Biochemist: The target is a PIN domain nuclease from Verrucomicrobiota, possibly one domain of a larger protein. The site mixes acidic side chains, hydrophobic patches and exposed backbone. How does a nanobody cover the greasy parts while satisfying the polar groups beside them?

Target: MNLLLDSNTVVWFLEGAPALSDKAANLIESLESRSMVSSVTPWELAVKTGLGKIRLPYRLDEEFDSALESMGFELIPLSRSALERTARLPGHHRDPFDRLLVAEAIEHGATLISPNEVFDHYGVKRVW

Starting nanobody: QVQLVESGGGLVQAGGSLRLSCAASGSISKIRYMGWYRQAPGKERELVAAISLRKQNTYYADSVKGRFTISRDNAKNTVYLQMNSLKPEDTAVYYCAAGRYLFSEGYWGQGTQVTVSS

The predicted pose of the binder on its target:
Amino acid sequence: MNLLLDSNTVVWFLEGAPALSDKAANLIESLESRSMVSSVTPWELAVKTGLGKIRLPYRLDEEFDSALESMGFELIPLSRSALERTARLPGHHRDPFDRLLVAEAIEHGATLISPNEVFDHYGVKRVW
Amino acid sequence: QVQLVESGGGLVQAGGSLRLSCAASGSISKIRYMGWYRQAPGKERELVAAISLRKQNTYYADSVKGRFTISRDNAKNTVYLQMNSLKPEDTAVYYCAAGRYLFSEGYWGQGTQVTVSS
Repeated sequence: MNLLLDSNTVVWFLEGAPALSDKAANLIESLESRSMVSSVTPWELAVKTGLGKIRLPYRLDEEFDSALESMGFELIPLSRSALERTARLPGHHRDPFDRLLVAEAIEHGATLISPNEVFDHYGVKRVW
Repeated sequence: QVQLVESGGGLVQAGGSLRLSCAASGSISKIRYMGWYRQAPGKERELVAAISLRKQNTYYADSVKGRFTISRDNAKNTVYLQMNSLKPEDTAVYYCAAGRYLFSEGYWGQGTQVTVSS
């Protein structure tokens, strides 16, 4: 099963946060799951850190990549086709990171692992 | 309840090596990661190295990459930290840790002192 994790899911999984649902955790831990992380996720986390909204126990450079690799998570490259797709998405919301995740989920045939119900409007599968 | 028993710390000269071990016992079926944190005086505890028990992937902090190697012996539920090319800045209390998540504060050992003299 191809999974695409939103930025909150990545952080919550790395840190064992209470906000992480048991369903999401079990799905990510399955040996049959392929967990993908967008290349823009570290950018989104840097923005949140700079705004004081989160505090991370790791650097967002190669240390973050090492943490992802230790979990078997795949950092997927940003593609021009995904970017073009975001331009064609319906206007259900404005968050550019979320819109890109939708486009990447469609491109990779992935299920989004996210508590954000707005994703349901785009016809992508979402689990939480 | 999980119990972690550490050994192998001590005093060593810069450039030297030490091998730490940590044996896990108890209710270990839910543990996904084992690893080593360290805490130098006046510093926050930092994750140094960890190993995924199911996927066998490893994590290393940048400060120890290429010098430290984490490994495990599944038959004994034991994790080892081989520390080579030790530097004075590696001086710290090293804690074995285990949990479900990489940066989670699950279960801890008692700590073992590593001192690297110049």

Structural biologist: We can compare mutations, numbering each chain sequentially rather than by an antibody scheme. All the structures and binding effects here are computed, not measured.

Biochemist: What happens with Y33R in the nanobody's CDR1, plus R54M and N57V in CDR2?

Structural biologist: Predicted binding is reduced, and the variant has no reliable placement. Y33 and R54 only graze the target, while N57 hydrogen-bonds to the backbone of target E69 and rests against S70. Valine cannot make that bond, but with three mutations together, none can be singled out.

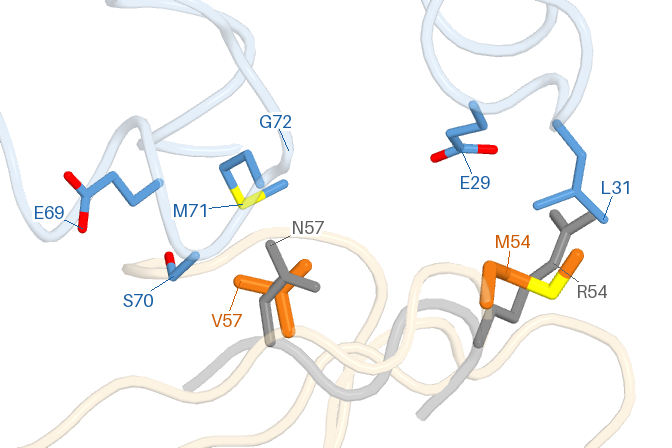
N57V and R54M near target E29, L31 and E69 to G72, with old side chains gray, new ones orange and target residues blue. The close-ups each come from a single predicted structure, whose polar contacts are dashed; some don't hold up in repeat predictions, and the text doesn't count them.

Biochemist: And R100F, in CDR3?

Structural biologist: The predicted effect is negative. R100 hydrogen-bonds to target N26 and forms a salt bridge with E29, both on a helix. Phenylalanine can do neither, which may be why the binding position becomes uncertain.

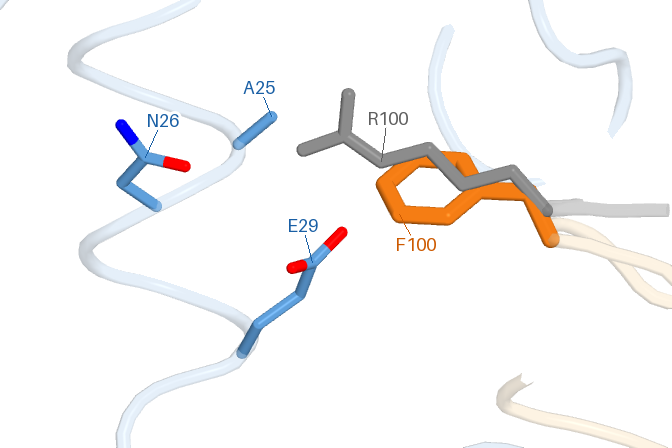
R100F beside target A25, N26 and E29.

Biochemist: What about F103L, in the same loop?

Structural biologist: That gives a predicted loss, with no dependable pose. F103 lies against target L14, P57 and Y58, and its backbone hydrogen-bonds to that of L14. Leucine is still hydrophobic, but may lack the reach and flat face to span this patch.

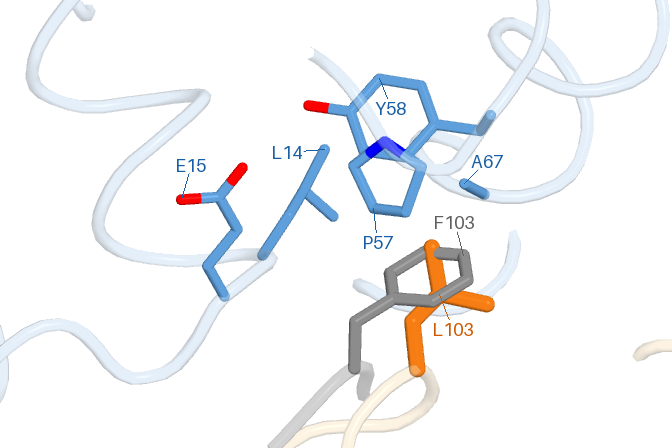
F103L with target L14, E15, P57, Y58 and A67.

Biochemist: How does S52N in CDR2 fare?

Structural biologist: Predicted binding is improved. Serine hardly reaches target S70, whereas the longer asparagine hydrogen-bonds to its backbone, a plausible source of the gain. This variant becomes the best design so far.

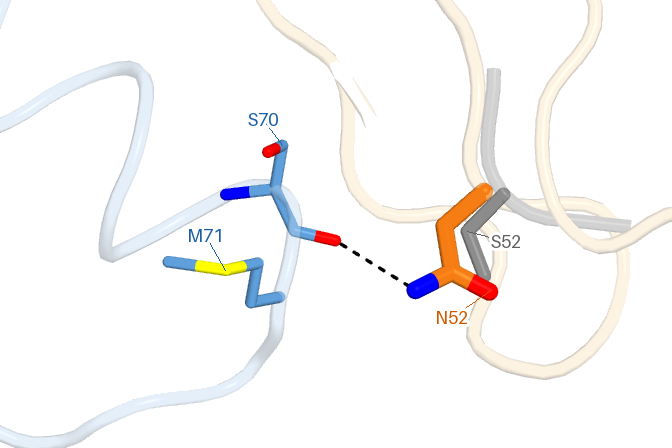
S52N beside target S70 and M71.

Biochemist: With N52 in place, what does R100H do?

Structural biologist: Predicted binding is essentially unchanged, and R100 stays. Histidine replaces arginine's bonds to target N26 and E29 with a hydrogen bond to E29. Elsewhere, binder R32 loses its salt bridge to E29 and binder K55 leaves target L31, while binder E44 pairs with target R55. Given the phenylalanine result, polar bonding may matter more at 100 than a full charge.

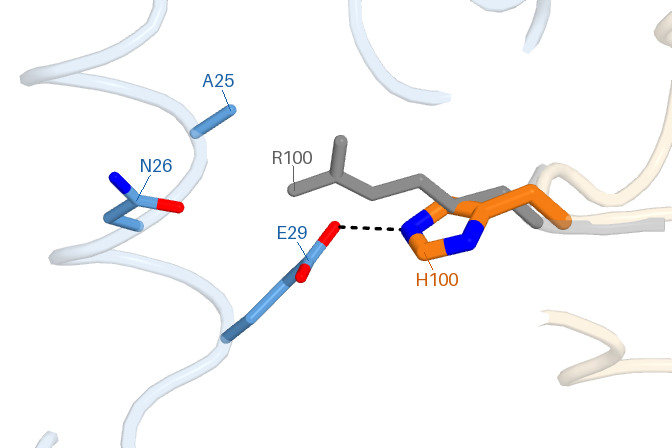
R100H near target A25, N26 and E29.

Biochemist: And the neighboring CDR3 mutation Y101S?

Structural biologist: A large predicted loss follows. The tyrosine ring covers target F13, G16 and L20, where a helix runs into a loop. Serine is probably too small and polar to cover that surface, and no clear binding arrangement emerges.

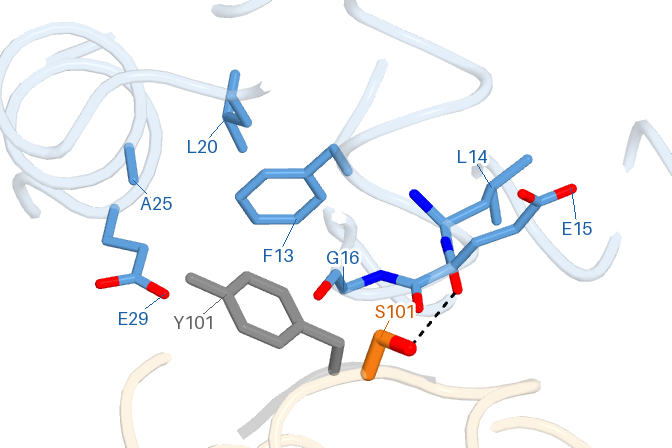
Y101S with target F13 to G16, L20, A25 and E29.

Biochemist: What about Y101V?

Structural biologist: The predicted effect is strongly negative, again without a trustworthy pose. Valine is hydrophobic, but its short, branched side chain presumably cannot stretch across target F13, G16 and L20 as the ring does.

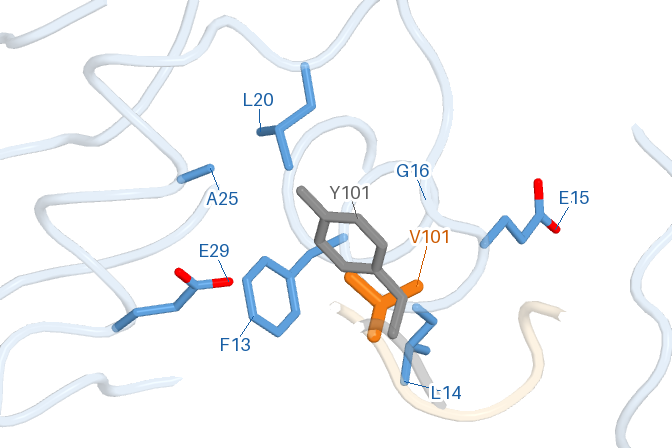
Y101V with target F13 to G16, L20, A25 and E29.

Biochemist: Back in CDR2, what does N52F give?

Structural biologist: Predicted binding is reduced. Phenylalanine cannot keep asparagine's hydrogen bond to the backbone of target S70, and its bulk may also fit poorly. The pose is too uncertain to tell which matters.

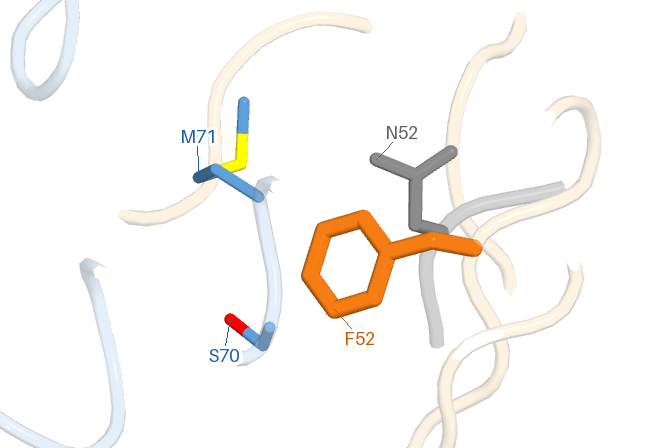
N52F next to target S70 and M71.

Biochemist: And R54G, in that same loop?

Structural biologist: It brings a predicted loss. Arginine only skims target E29 and L31, and glycine skims L31 alone. Binder K55 and K65 gain hydrogen bonds to target I28 and S66 respectively, while binder F103 trades contact with target E15 and P57 for A67. Those mixed shifts leave the cause unclear, though glycine may loosen the loop.

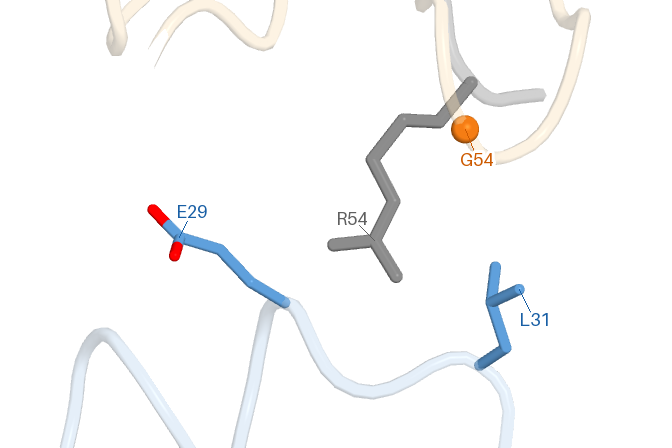
R54G near target E29 and L31.

Biochemist: How does Y101L do?

Structural biologist: Predicted binding is sharply reduced, and the nanobody cannot be placed with confidence. Leucine is larger than valine, yet it too fails to stand in for tyrosine on target F13, G16 and L20. That suggests a broad, flat ring matters beyond hydrophobicity, especially over glycine, where the backbone lies exposed.

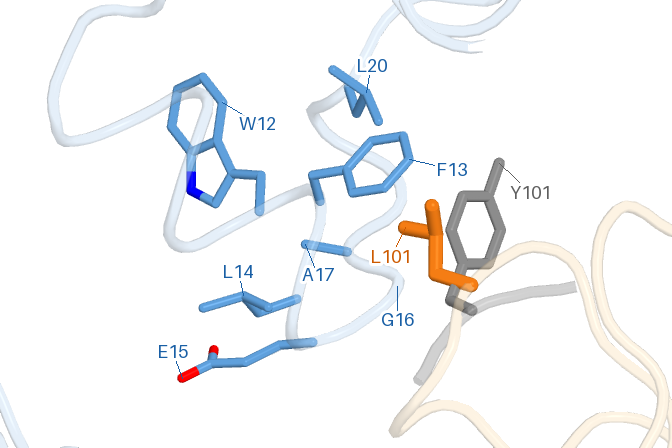
Y101L with target W12 to A17 and L20.

Biochemist: What comes of T58A, in CDR2?

Structural biologist: A large predicted gain, making this the best design so far. Both threonine and alanine merely brush target S66 and S70. Elsewhere, binder R54 settles against target L31, and binder E44 forms a salt bridge with target R55. The local contacts don't explain so large an effect, although removing a branched side chain might let CDR2 sit differently.

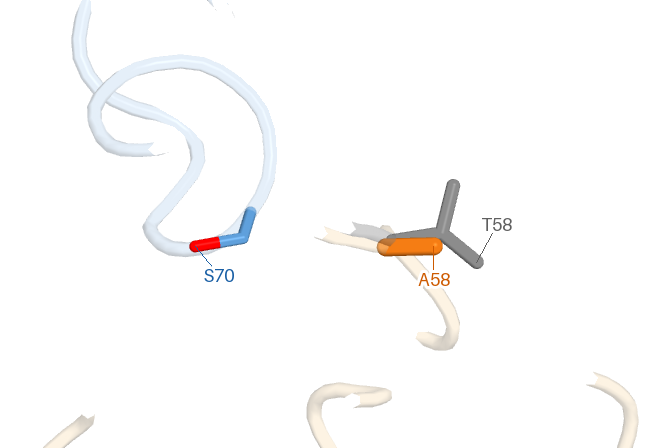
T58A beside target S70.

Biochemist: Building on that, what about S104H in CDR3?

Structural biologist: The predicted effect is negative. Serine has only glancing contact with target L14, E15 and G16, whereas histidine presses against E15 and G16. More contact need not help: the ring might crowd the loop or shield the glutamate from water without compensation.

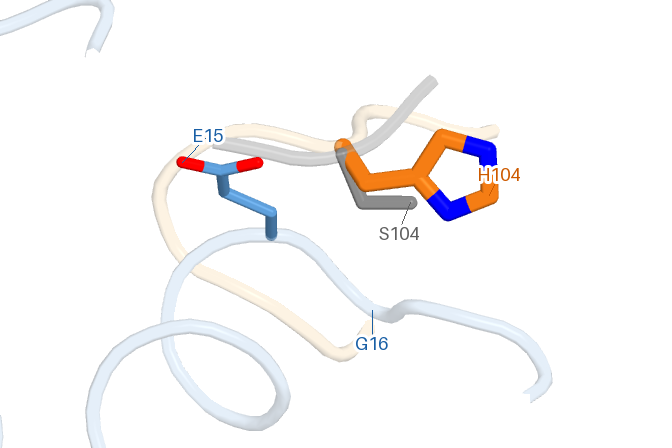
S104H beside target E15 and G16.

Biochemist: And N52S, Y101N and F103Y together?

Structural biologist: The predicted loss is large, and no convincing pose remains. The variant gives up the asparagine that bonds to target S70 and the ring over F13, G16 and L20. It also adds a hydroxyl to the ring lying against target L14, E15, P57 and Y58. Earlier results make the first two suspect, but F103Y cannot be judged separately.

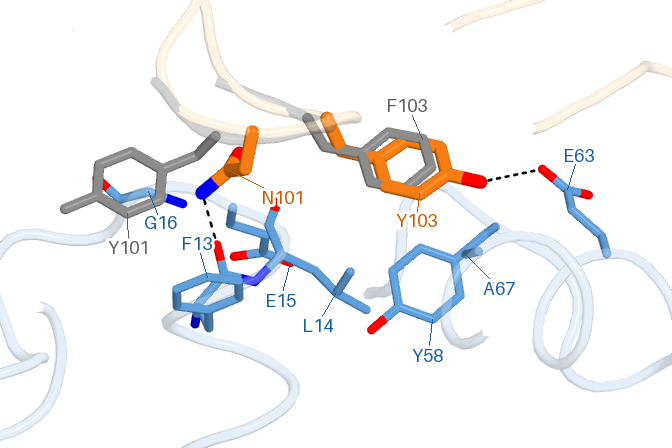
F103Y and Y101N with target F13 to G16, Y58, E63 and A67.

Biochemist: What does K55R do in CDR2?

Structural biologist: Predicted binding is improved, so R55 joins N52 and A58 in the best design so far. Lysine rests on target L31 and hydrogen-bonds to the backbone of M71. Arginine keeps both, adds a backbone bond to S30 and leans on M71. Its guanidinium has several hydrogen-bond donors, which probably suits bridging two stretches of backbone.

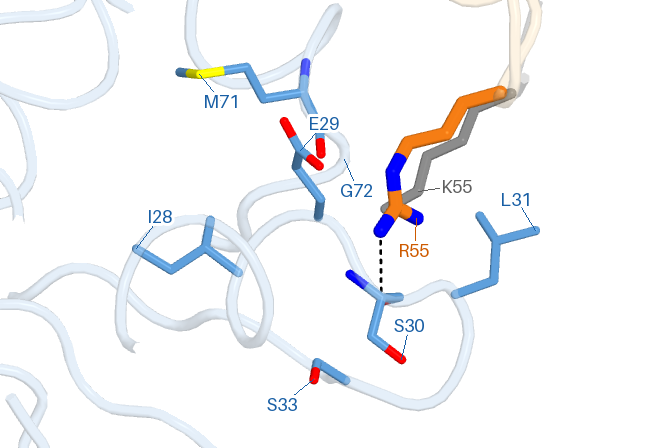
K55R among target I28 to L31, S33, M71 and G72.

Biochemist: How about Y33I, N57L and Y101F together?

Structural biologist: The predicted effect is positive, and all three are carried forward. I33 packs against target M71, which tyrosine scarcely touches. L57 gives up asparagine's backbone bond to target E69 but still lies against E69 and S70. F101 covers target F13, G16 and L20 as tyrosine does, suggesting the hydroxyl is dispensable.

Binder N52 and L102 also gain contact with M71, while binder R55 stops packing there. Binder L102 loses its packing against target L14, and binder R32 its salt bridge to E29. Better burial of the methionine could explain the gain, but no single mutation can take the credit.

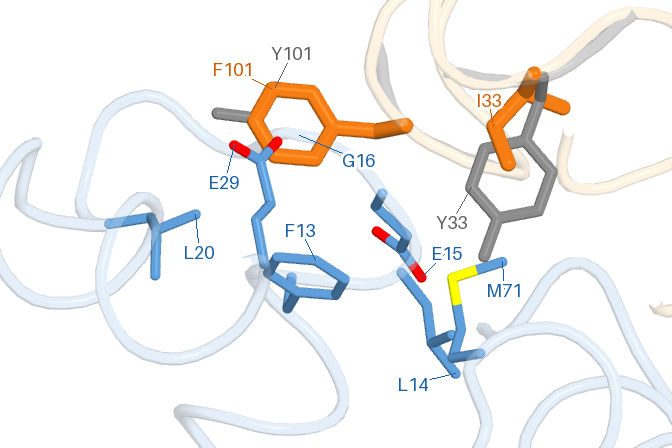
Y101F and Y33I with target F13 to G16, L20, E29 and M71.

Biochemist: And Y59K, in CDR2?

Structural biologist: Predicted binding is greatly reduced. Tyrosine lies along target E63, S66 and A67, while lysine only brushes S66. In the framework, binder Y60 loses its backbone hydrogen bond to S66, and binder D62 loses its salt bridge to target R59, though it also escapes the like charge of D61. Despite the acidic surroundings, a ring against this helix seems worth more than a positive charge.

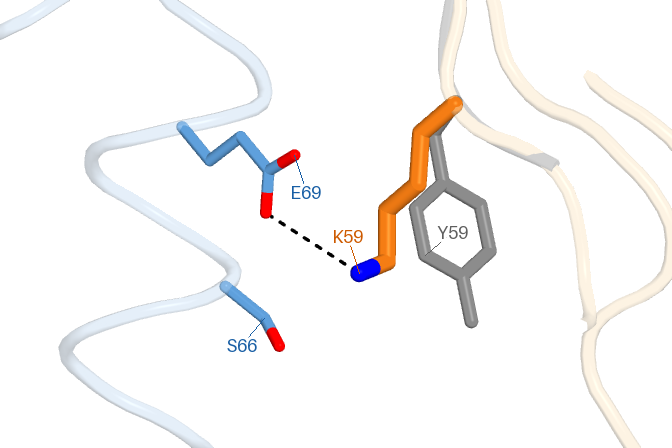
Y59K near target S66 and E69, with the old binder superimposed on the new pose.

Biochemist: Which design comes out best overall?

Structural biologist: The one with Y33I, S52N, K55R, N57L, T58A and Y101F. Its predicted binding is greatly improved over the start, and its interface is modelled with confidence.

Final nanobody: QVQLVESGGGLVQAGGSLRLSCAASGSISKIRIMGWYRQAPGKERELVAAINLRRQLAYYADSVKGRFTISRDNAKNTVYLQMNSLKPEDTAVYYCAAGRFLFSEGYWGQGTQVTVSS

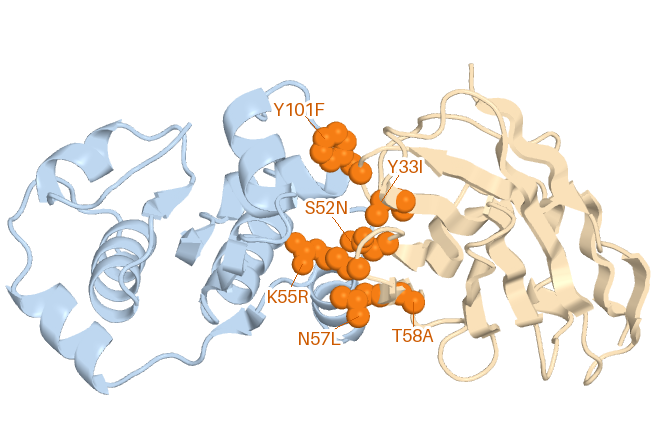
The whole final complex, with the target pale blue, the binder pale orange and side chains that differ from the start as orange spheres.

Biochemist: So what does this target want from a binder?

Structural biologist: The predictions favor aromatic rings at three binder positions: 101 over target F13, G16 and L20, 103 against L14, P57 and Y58, and 59 along E63, S66 and A67. The backbone of binder 102 and 103 pairs with target L14.

They also favor well-placed hydrogen bonds: asparagine at 52 to the backbone of target S70, arginine at 55 to that of S30 and M71, and arginine or histidine at 100 facing E29. Alanine is preferred to threonine at 58. Hydrophobic I33 and L57, near target E69 to M71, are supported only in combination with F101.

They argue against replacing those rings with small, aliphatic or charged side chains, and against phenylalanine at 52 or 100, glycine at 54 and histidine at 104.